User: How does this nanobody sit on its target, a type 11 methyltransferase?

Target: MIFKTSSKYNLASNLYDFMERGIEAKLFSKLREKVIPLAAGTVLEIGVGTGKNLQYYNQSVKVSAIDFSKGMLEKADKKLKQLNRQNIELILMDAQNLKFENNQFDSITAAFVFCTVPDPVKGLKETYRVLKPGGKAFFIEHMLTDNYFINSILFMMNIFSKIFLGTSMIRKTENNIKAAGFKVTSSERYHYGIVRVIVAEKSIK

Starting nanobody: QVQLVESGGALVQPGGSLRLSCAASGFTLRNYEVRWYRQAPGKEREWVAGMNLALDRASYEDSVKGRFTISRDDARNTVYLQMNSLKPEDTAVYYCNVLRGRDYWGQGTQVTVSS

The predicted pose of the binder on its target:
């Protein structure tokens, strides 16, 4: 890790720009196209960022997409206007203190959010609280591998640097999801992507 | 308790003006999108206008562009719909709506445009 920081970081800074566009086109857009349409009913998207997921939601769902950054929401709004979507609304909100009632959402999507927040269990407990019993949460996580150092994370603000530091963050995130009360029903890796998709449920009981 | 209350509906003559209010209690509007809908007798409820308060951005259905304007008063936790150059086809019950995990609707306010 450390011996690669100086030279690999300089190369990675130039490669980050090129690979960011390539990673999104090859790795993350295909995964978003596969996973995001699985969200059904009333949907909460945590950490909408620049709106990379928005185009993949079905027109039949209602999406509340939150971010704590007004600047990110402005970028997402420009994309939302280009998509001409009225089933999606953008909300300025902190994921660690969701201003929703218990059991409001049928599905939740979160990409690269809980590996970057200071108190991920608090945010995950809020996510659990607002999910309906029997509802599903779709977590998209990065894994650090030979091909995991890809630049699409840079458009997600610093997510790349945290995933670059270790795969232990991915294992910790899975444990944090369980600690929040979720039942993890699926955790799949993608060979050409640096991505793991975790599907979790809130028990009906 | 989350609540939306519309007010300001009245009988007006064609060409007249009216201002509707949507006041919220139990939460702060300023981070959400507030939408106005209307329902004429025998018709389905239709979207009229909306404003994302976090982004200070309003949008309007084509038939009301230039005549209707959304404004806000964050201190009163209220959104307004200023309706100018009113026409008989604007006659409807007007509702405000916020999607906040689920749809919240007010009870509506009647606007009648008639001589």

Expert: All structures and outcomes here are model predictions, unverified by experiment. Numbering is sequential along each chain, with no antibody scheme.

In CDR1, the binder's Asn31 pairs backbone to backbone with target Leu92, on a strand. In CDR2, Leu55 and Arg57 lie against a target helix. In CDR3, Leu99 and Asp103 meet target Lys62, while Arg100 reaches a target loop.

User: What does Arg30Ser do in CDR1?

Expert: Arg30 has no lasting contact with the target, and predicted affinity is essentially unchanged. Serine makes none either, which probably explains the indifference. The starting design remains the incumbent, the best so far, on which each new mutant is built.

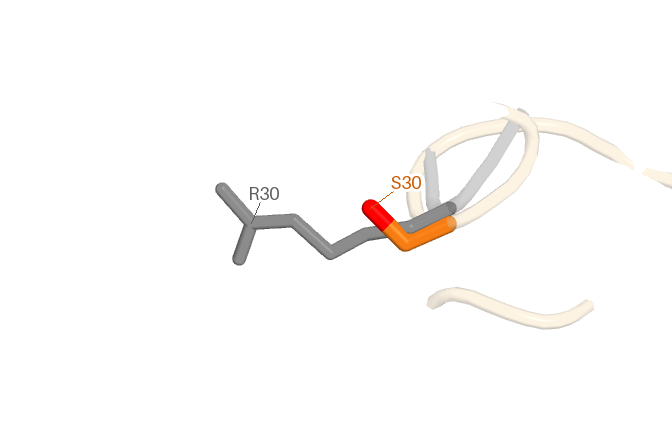
Arg30Ser, with the old side chain gray and the new orange; target residues, blue in close-ups, are too distant to appear. The close-ups each come from a single predicted structure, whose polar contacts are dashed; the discussion ignores those that don't recur across predictions.

User: What about Asp103Leu?

Expert: Asp103 forms a salt bridge with target Lys62. This mutant is expected to be a far weaker binder and is dropped. The model cannot place it reliably, but losing the charge that pairs with the lysine is a plausible cause.

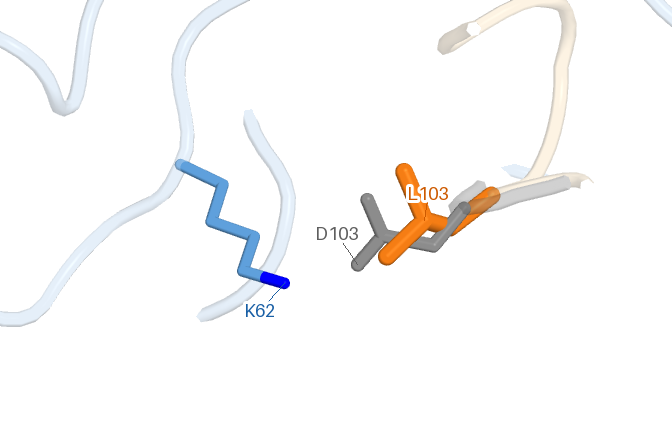
Asp103Leu, overlaid on the earlier design's pose, with target Lys62.

User: And Ala54Leu, in CDR2?

Expert: Ala54 rests against target Leu92. The swap is expected to reduce affinity, so alanine stays. No dependable pose emerges; perhaps leucine is too bulky for the space.

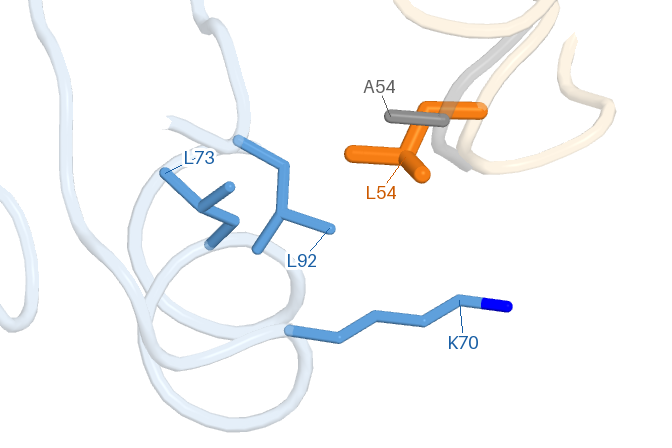
Ala54Leu beside target Lys70, Leu73 and Leu92.

User: How does Leu55Ile fare next door?

Expert: Leu55 lies on the target helix at Leu73, Glu74 and Asp77. Predicted affinity increases, making this mutant the incumbent. Isoleucine touches the same residues, while binder Tyr32 loses a hydrogen bond to the backbone of target Lys99. The contacts don't explain the gain, though branching closer to the backbone may fit this surface better.

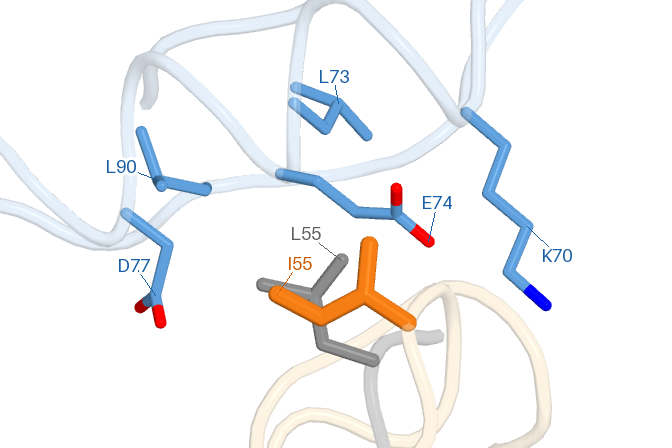
Leu55Ile with target Leu73, Glu74 and Asp77.

User: What happens with Arg100Leu?

Expert: Arg100 hydrogen-bonds to the backbone of target Lys99. The modelled interaction stays about as strong, and the swap is not kept. Leucine's backbone bonds to target Gln104 instead, possibly an even trade.

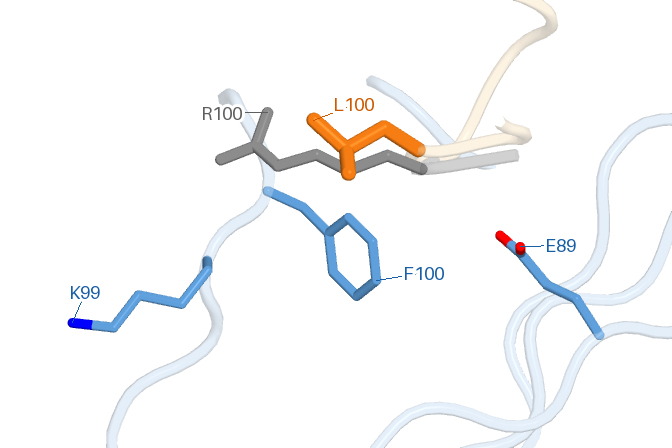
Arg100Leu near target Glu89, Lys99 and Phe100.

User: And Glu33Asp/Leu99Met together?

Expert: Glu33, in CDR1, sits near the similarly negative target Glu89, which binder Leu99 also touches. The pair is expected to enhance affinity, and both swaps are carried forward. Asp33 only grazes target Glu89 and Leu90, while Met99 spreads over target Lys62, Val63, Ile88 and Glu89. Binder Arg57 loses contact with target Lys81. The shorter acid may ease repulsion and flexible methionine may fit the strands better, but this mutant cannot separate the effects.

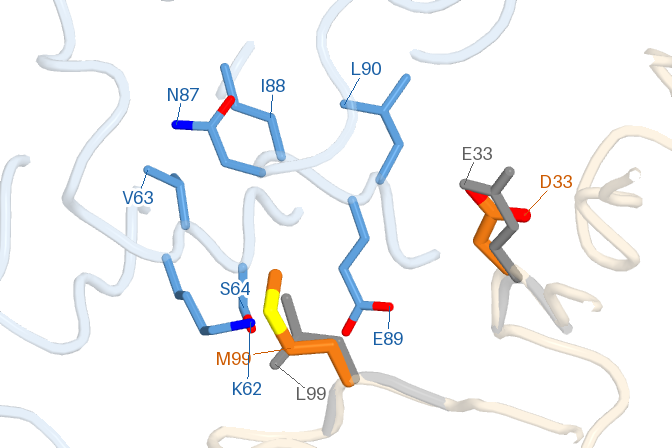
Glu33Asp/Leu99Met with target Lys62, Val63, Ile88 and Glu89.

User: What if Ile55Leu restores the original residue?

Expert: Ile55 covers target Leu73, Glu74 and Asp77. With the reversal, the modelled interaction gets weaker, so isoleucine is retained. Leucine has the same neighbours, suggesting that shape is what matters.

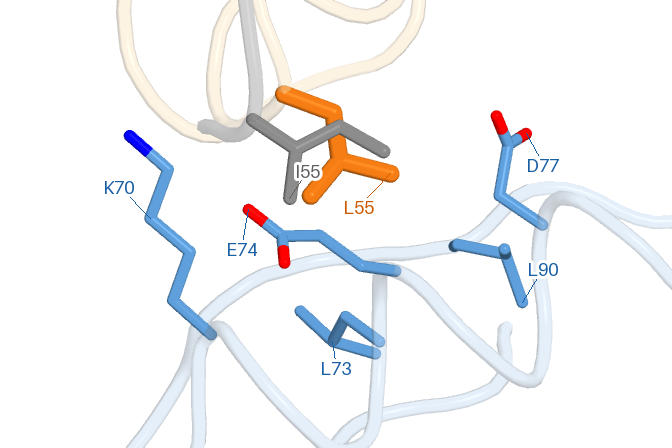
Ile55Leu against target Leu73, Glu74 and Asp77.

User: How about Arg57Lys/Ala58Tyr, also in CDR2?

Expert: Arg57 makes a salt bridge with target Asp77, and Ala58 just brushes target Lys81. By the model, this mutant is less likely to bind, and it is set aside. Lysine touches Asp77 without the bridge, and tyrosine adds little contact. The lost bridge may be responsible, though neither swap is tested alone.

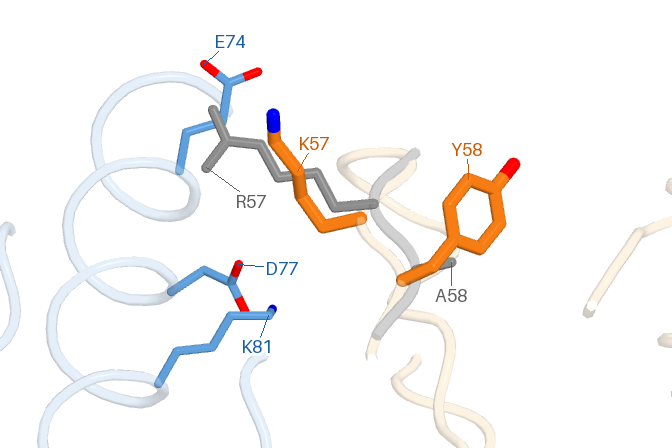
Arg57Lys/Ala58Tyr with target Glu74, Asp77 and Lys81.

User: What does Met99Leu do by itself?

Expert: Met99 contacts target Lys62, Val63, Ile88 and Glu89. Predicted affinity decreases, so methionine stays. Leucine misses Val63 and Ile88, although it and binder Asp33 gain backbone hydrogen bonds to Glu89. Methionine thus appears to contribute in its own right, probably through its longer reach.

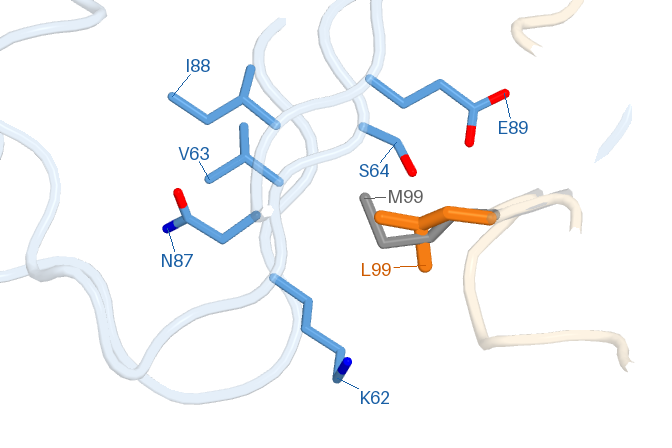
Met99Leu among target Lys62, Val63, Ile88 and Glu89.

User: And Asn31Pro?

Expert: Asn31 leans on target Leu92, and their backbones share a hydrogen bond. The swap is expected to reduce affinity sharply and is discarded. Proline touches target Ile91 and Leu92, but the bond is gone, plausibly because proline lacks an amide hydrogen and constrains the loop. Binder Arg100 and Gly101 also lose their bonds to target Lys99 and Ser64, respectively.

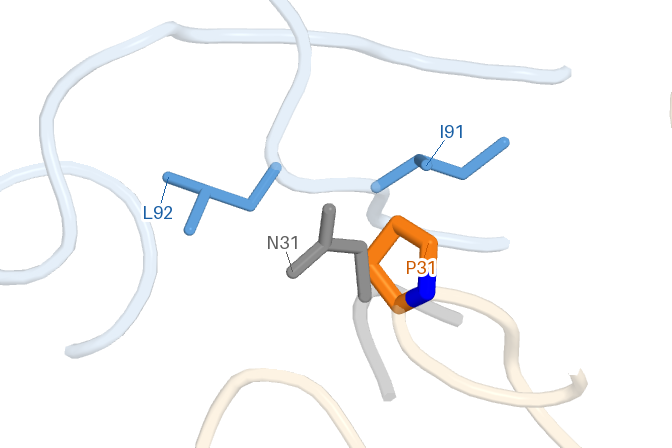
Asn31Pro beside target Ile91 and Leu92.

User: What comes of Asp103Phe?

Expert: Asp103 still pairs with the positive charge of target Lys62. The model makes this mutant far less likely to bind, so aspartate remains. Its placement is uncertain, but like leucine, phenylalanine cannot form the salt bridge, which again points to charge.

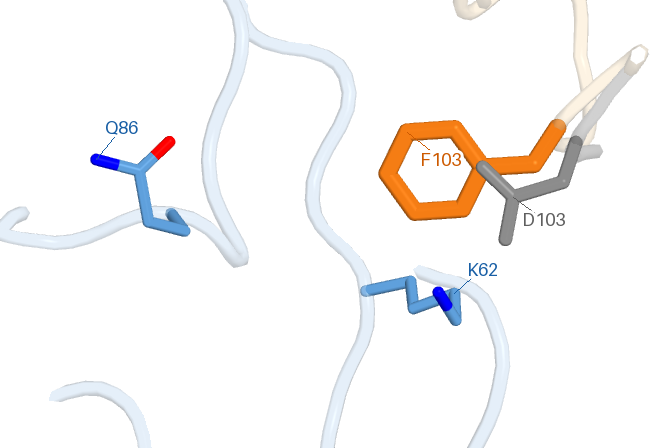
Asp103Phe, overlaid on the earlier design's pose, with target Lys62 and Gln86.

User: How does Arg100Trp/Gly101His compare?

Expert: Arg100 touches target Phe100 and hydrogen-bonds to target Glu89 and Lys99, while Gly101's backbone bonds to target Ser64. Predicted affinity hardly moves, and the incumbent stands. Tryptophan lies against target Glu89, Ile91 and Phe100, with backbone bonds to Glu89 and Gln104. Histidine loses the Ser64 bond and merely skims target Glu101, while binder Met99 picks up target Asn87. Gains and losses may cancel.

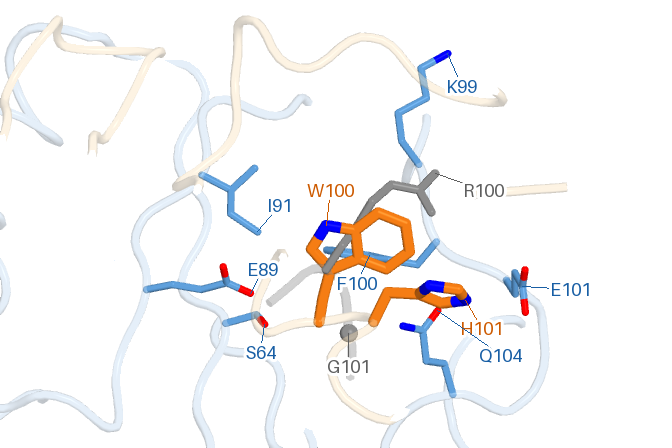
Arg100Trp/Gly101His with target Ser64, Glu89, Ile91, Phe100 and Gln104.

User: What about Gly101Pro?

Expert: Gly101, in CDR3, holds that backbone bond to target Ser64. The modelled interaction gets much weaker, and glycine is kept. Proline meets target Gln104 and Phe105 instead, and binder Asn31 loses its backbone pairing with target Leu92. The rigid ring may bend the loop enough to shift the nanobody.

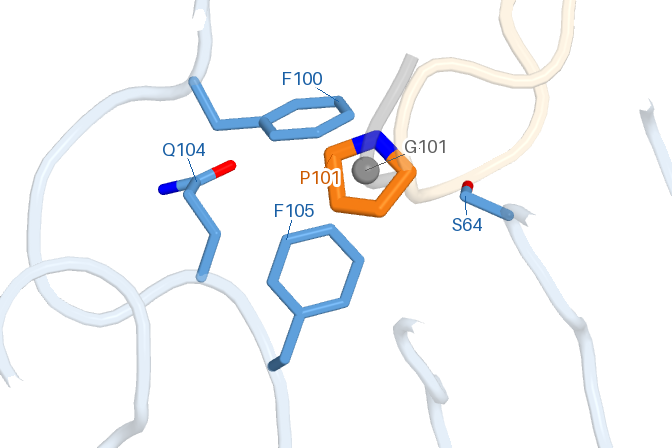
Gly101Pro near target Ser64, Gln104 and Phe105.

User: And Arg100Leu on the present incumbent?

Expert: Here Arg100 bonds through its backbone to target Glu89, besides contacting target Lys99 and Phe100. The mutant is expected to be a stronger binder and becomes the incumbent. Leucine keeps the Glu89 bond, gives up the other contacts and adds a backbone bond to target Gln104. Since this swap was neutral before Glu33Asp/Leu99Met, its benefit seems to depend on those changes.

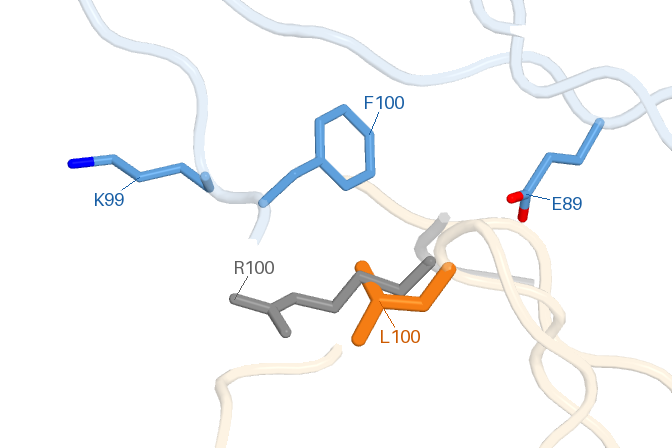
Arg100Leu with target Glu89, Lys99 and Phe100.

User: What does Ile55Trp/Leu100Tyr do?

Expert: Ile55 now sits against target Lys70, Leu73, Glu74 and Asp77, and Leu100's backbone bonds to target Glu89 and Gln104. Predicted affinity decreases steeply, so neither swap is adopted. There is no trustworthy pose to inspect. Tryptophan may crowd the helix, but tyrosine could also be responsible.

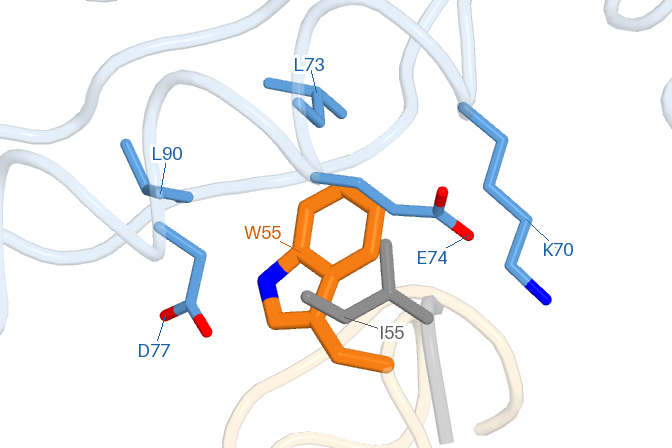
The Ile55Trp swap with target Lys70, Leu73, Glu74 and Asp77.

User: How about Tyr32Phe, in CDR1?

Expert: Tyr32 rests on target Ile91. Removing its hydroxyl is expected to reduce affinity, so tyrosine stays. Phenylalanine touches both Ile91 and target Met93, leaving the decline unexplained by contacts.

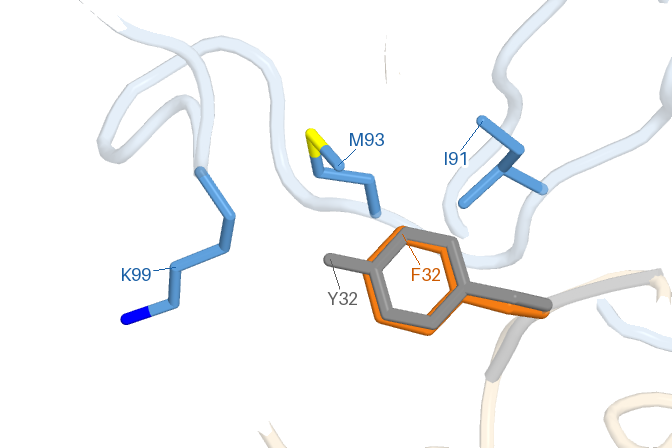
Tyr32Phe beside target Ile91, Met93 and Lys99.

User: And Ile55Leu, now that the binder carries Leu100?

Expert: Ile55 still spans target Lys70, Leu73, Glu74 and Asp77. A weaker binder is expected, and the incumbent holds. Leucine reaches the same residues, so a subtle difference in fit remains the likeliest reason.

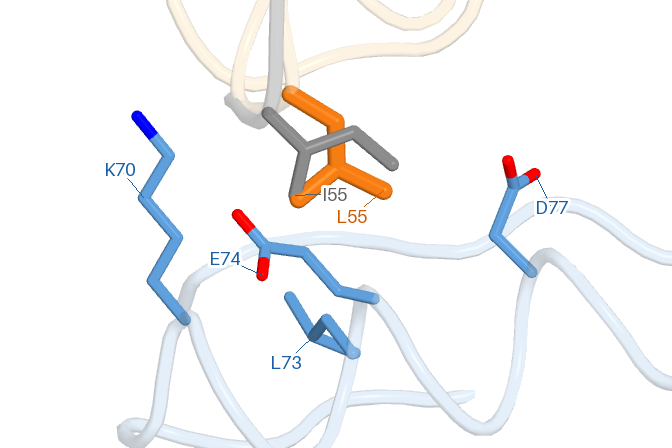
Ile55Leu with target Lys70, Leu73, Glu74 and Asp77.

User: Which design comes out best overall?

Expert: The one carrying Glu33Asp/Leu55Ile/Leu99Met/Arg100Leu. It is expected to be a much stronger binder than the start, though the model is only moderately confident of its interface.

Final nanobody: QVQLVESGGALVQPGGSLRLSCAASGFTLRNYDVRWYRQAPGKEREWVAGMNLAIDRASYEDSVKGRFTISRDDARNTVYLQMNSLKPEDTAVYYCNVMLGRDYWGQGTQVTVSS

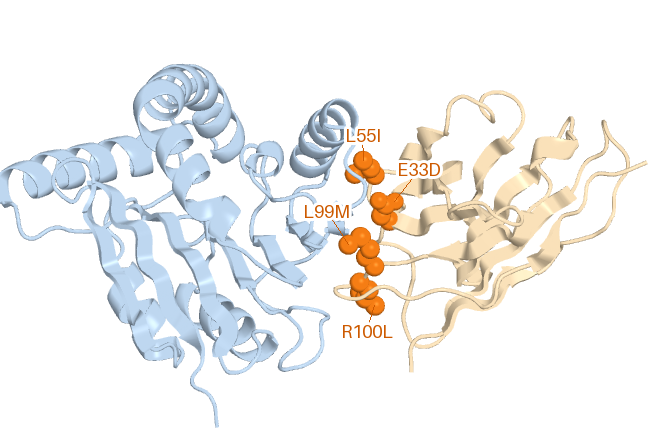
The final complex, with the target pale blue, the binder pale orange and side chains that differ from the start as orange spheres.

User: What does this target want from a binder?

Expert: Against the target helix, the predictions favor isoleucine over leucine at binder position 55. Across the strands, they favor a long, flexible methionine at 99, a small alanine at 54 and tyrosine over phenylalanine at 32. Leucine at 100 helps once the binder has Asp33 and Met99, although Asp33's own contribution is unresolved.

They also favor complementary charges: binder Asp103 facing target Lys62 and, less certainly, binder Arg57 facing target Asp77. Backbone hydrogen bonds from binder Asn31, Leu100 and Gly101 appear to carry much of the remaining interface.

By the model, the things to avoid are proline at binder position 31 or 101, a hydrophobic residue at 103, and added bulk at 54 and possibly 55.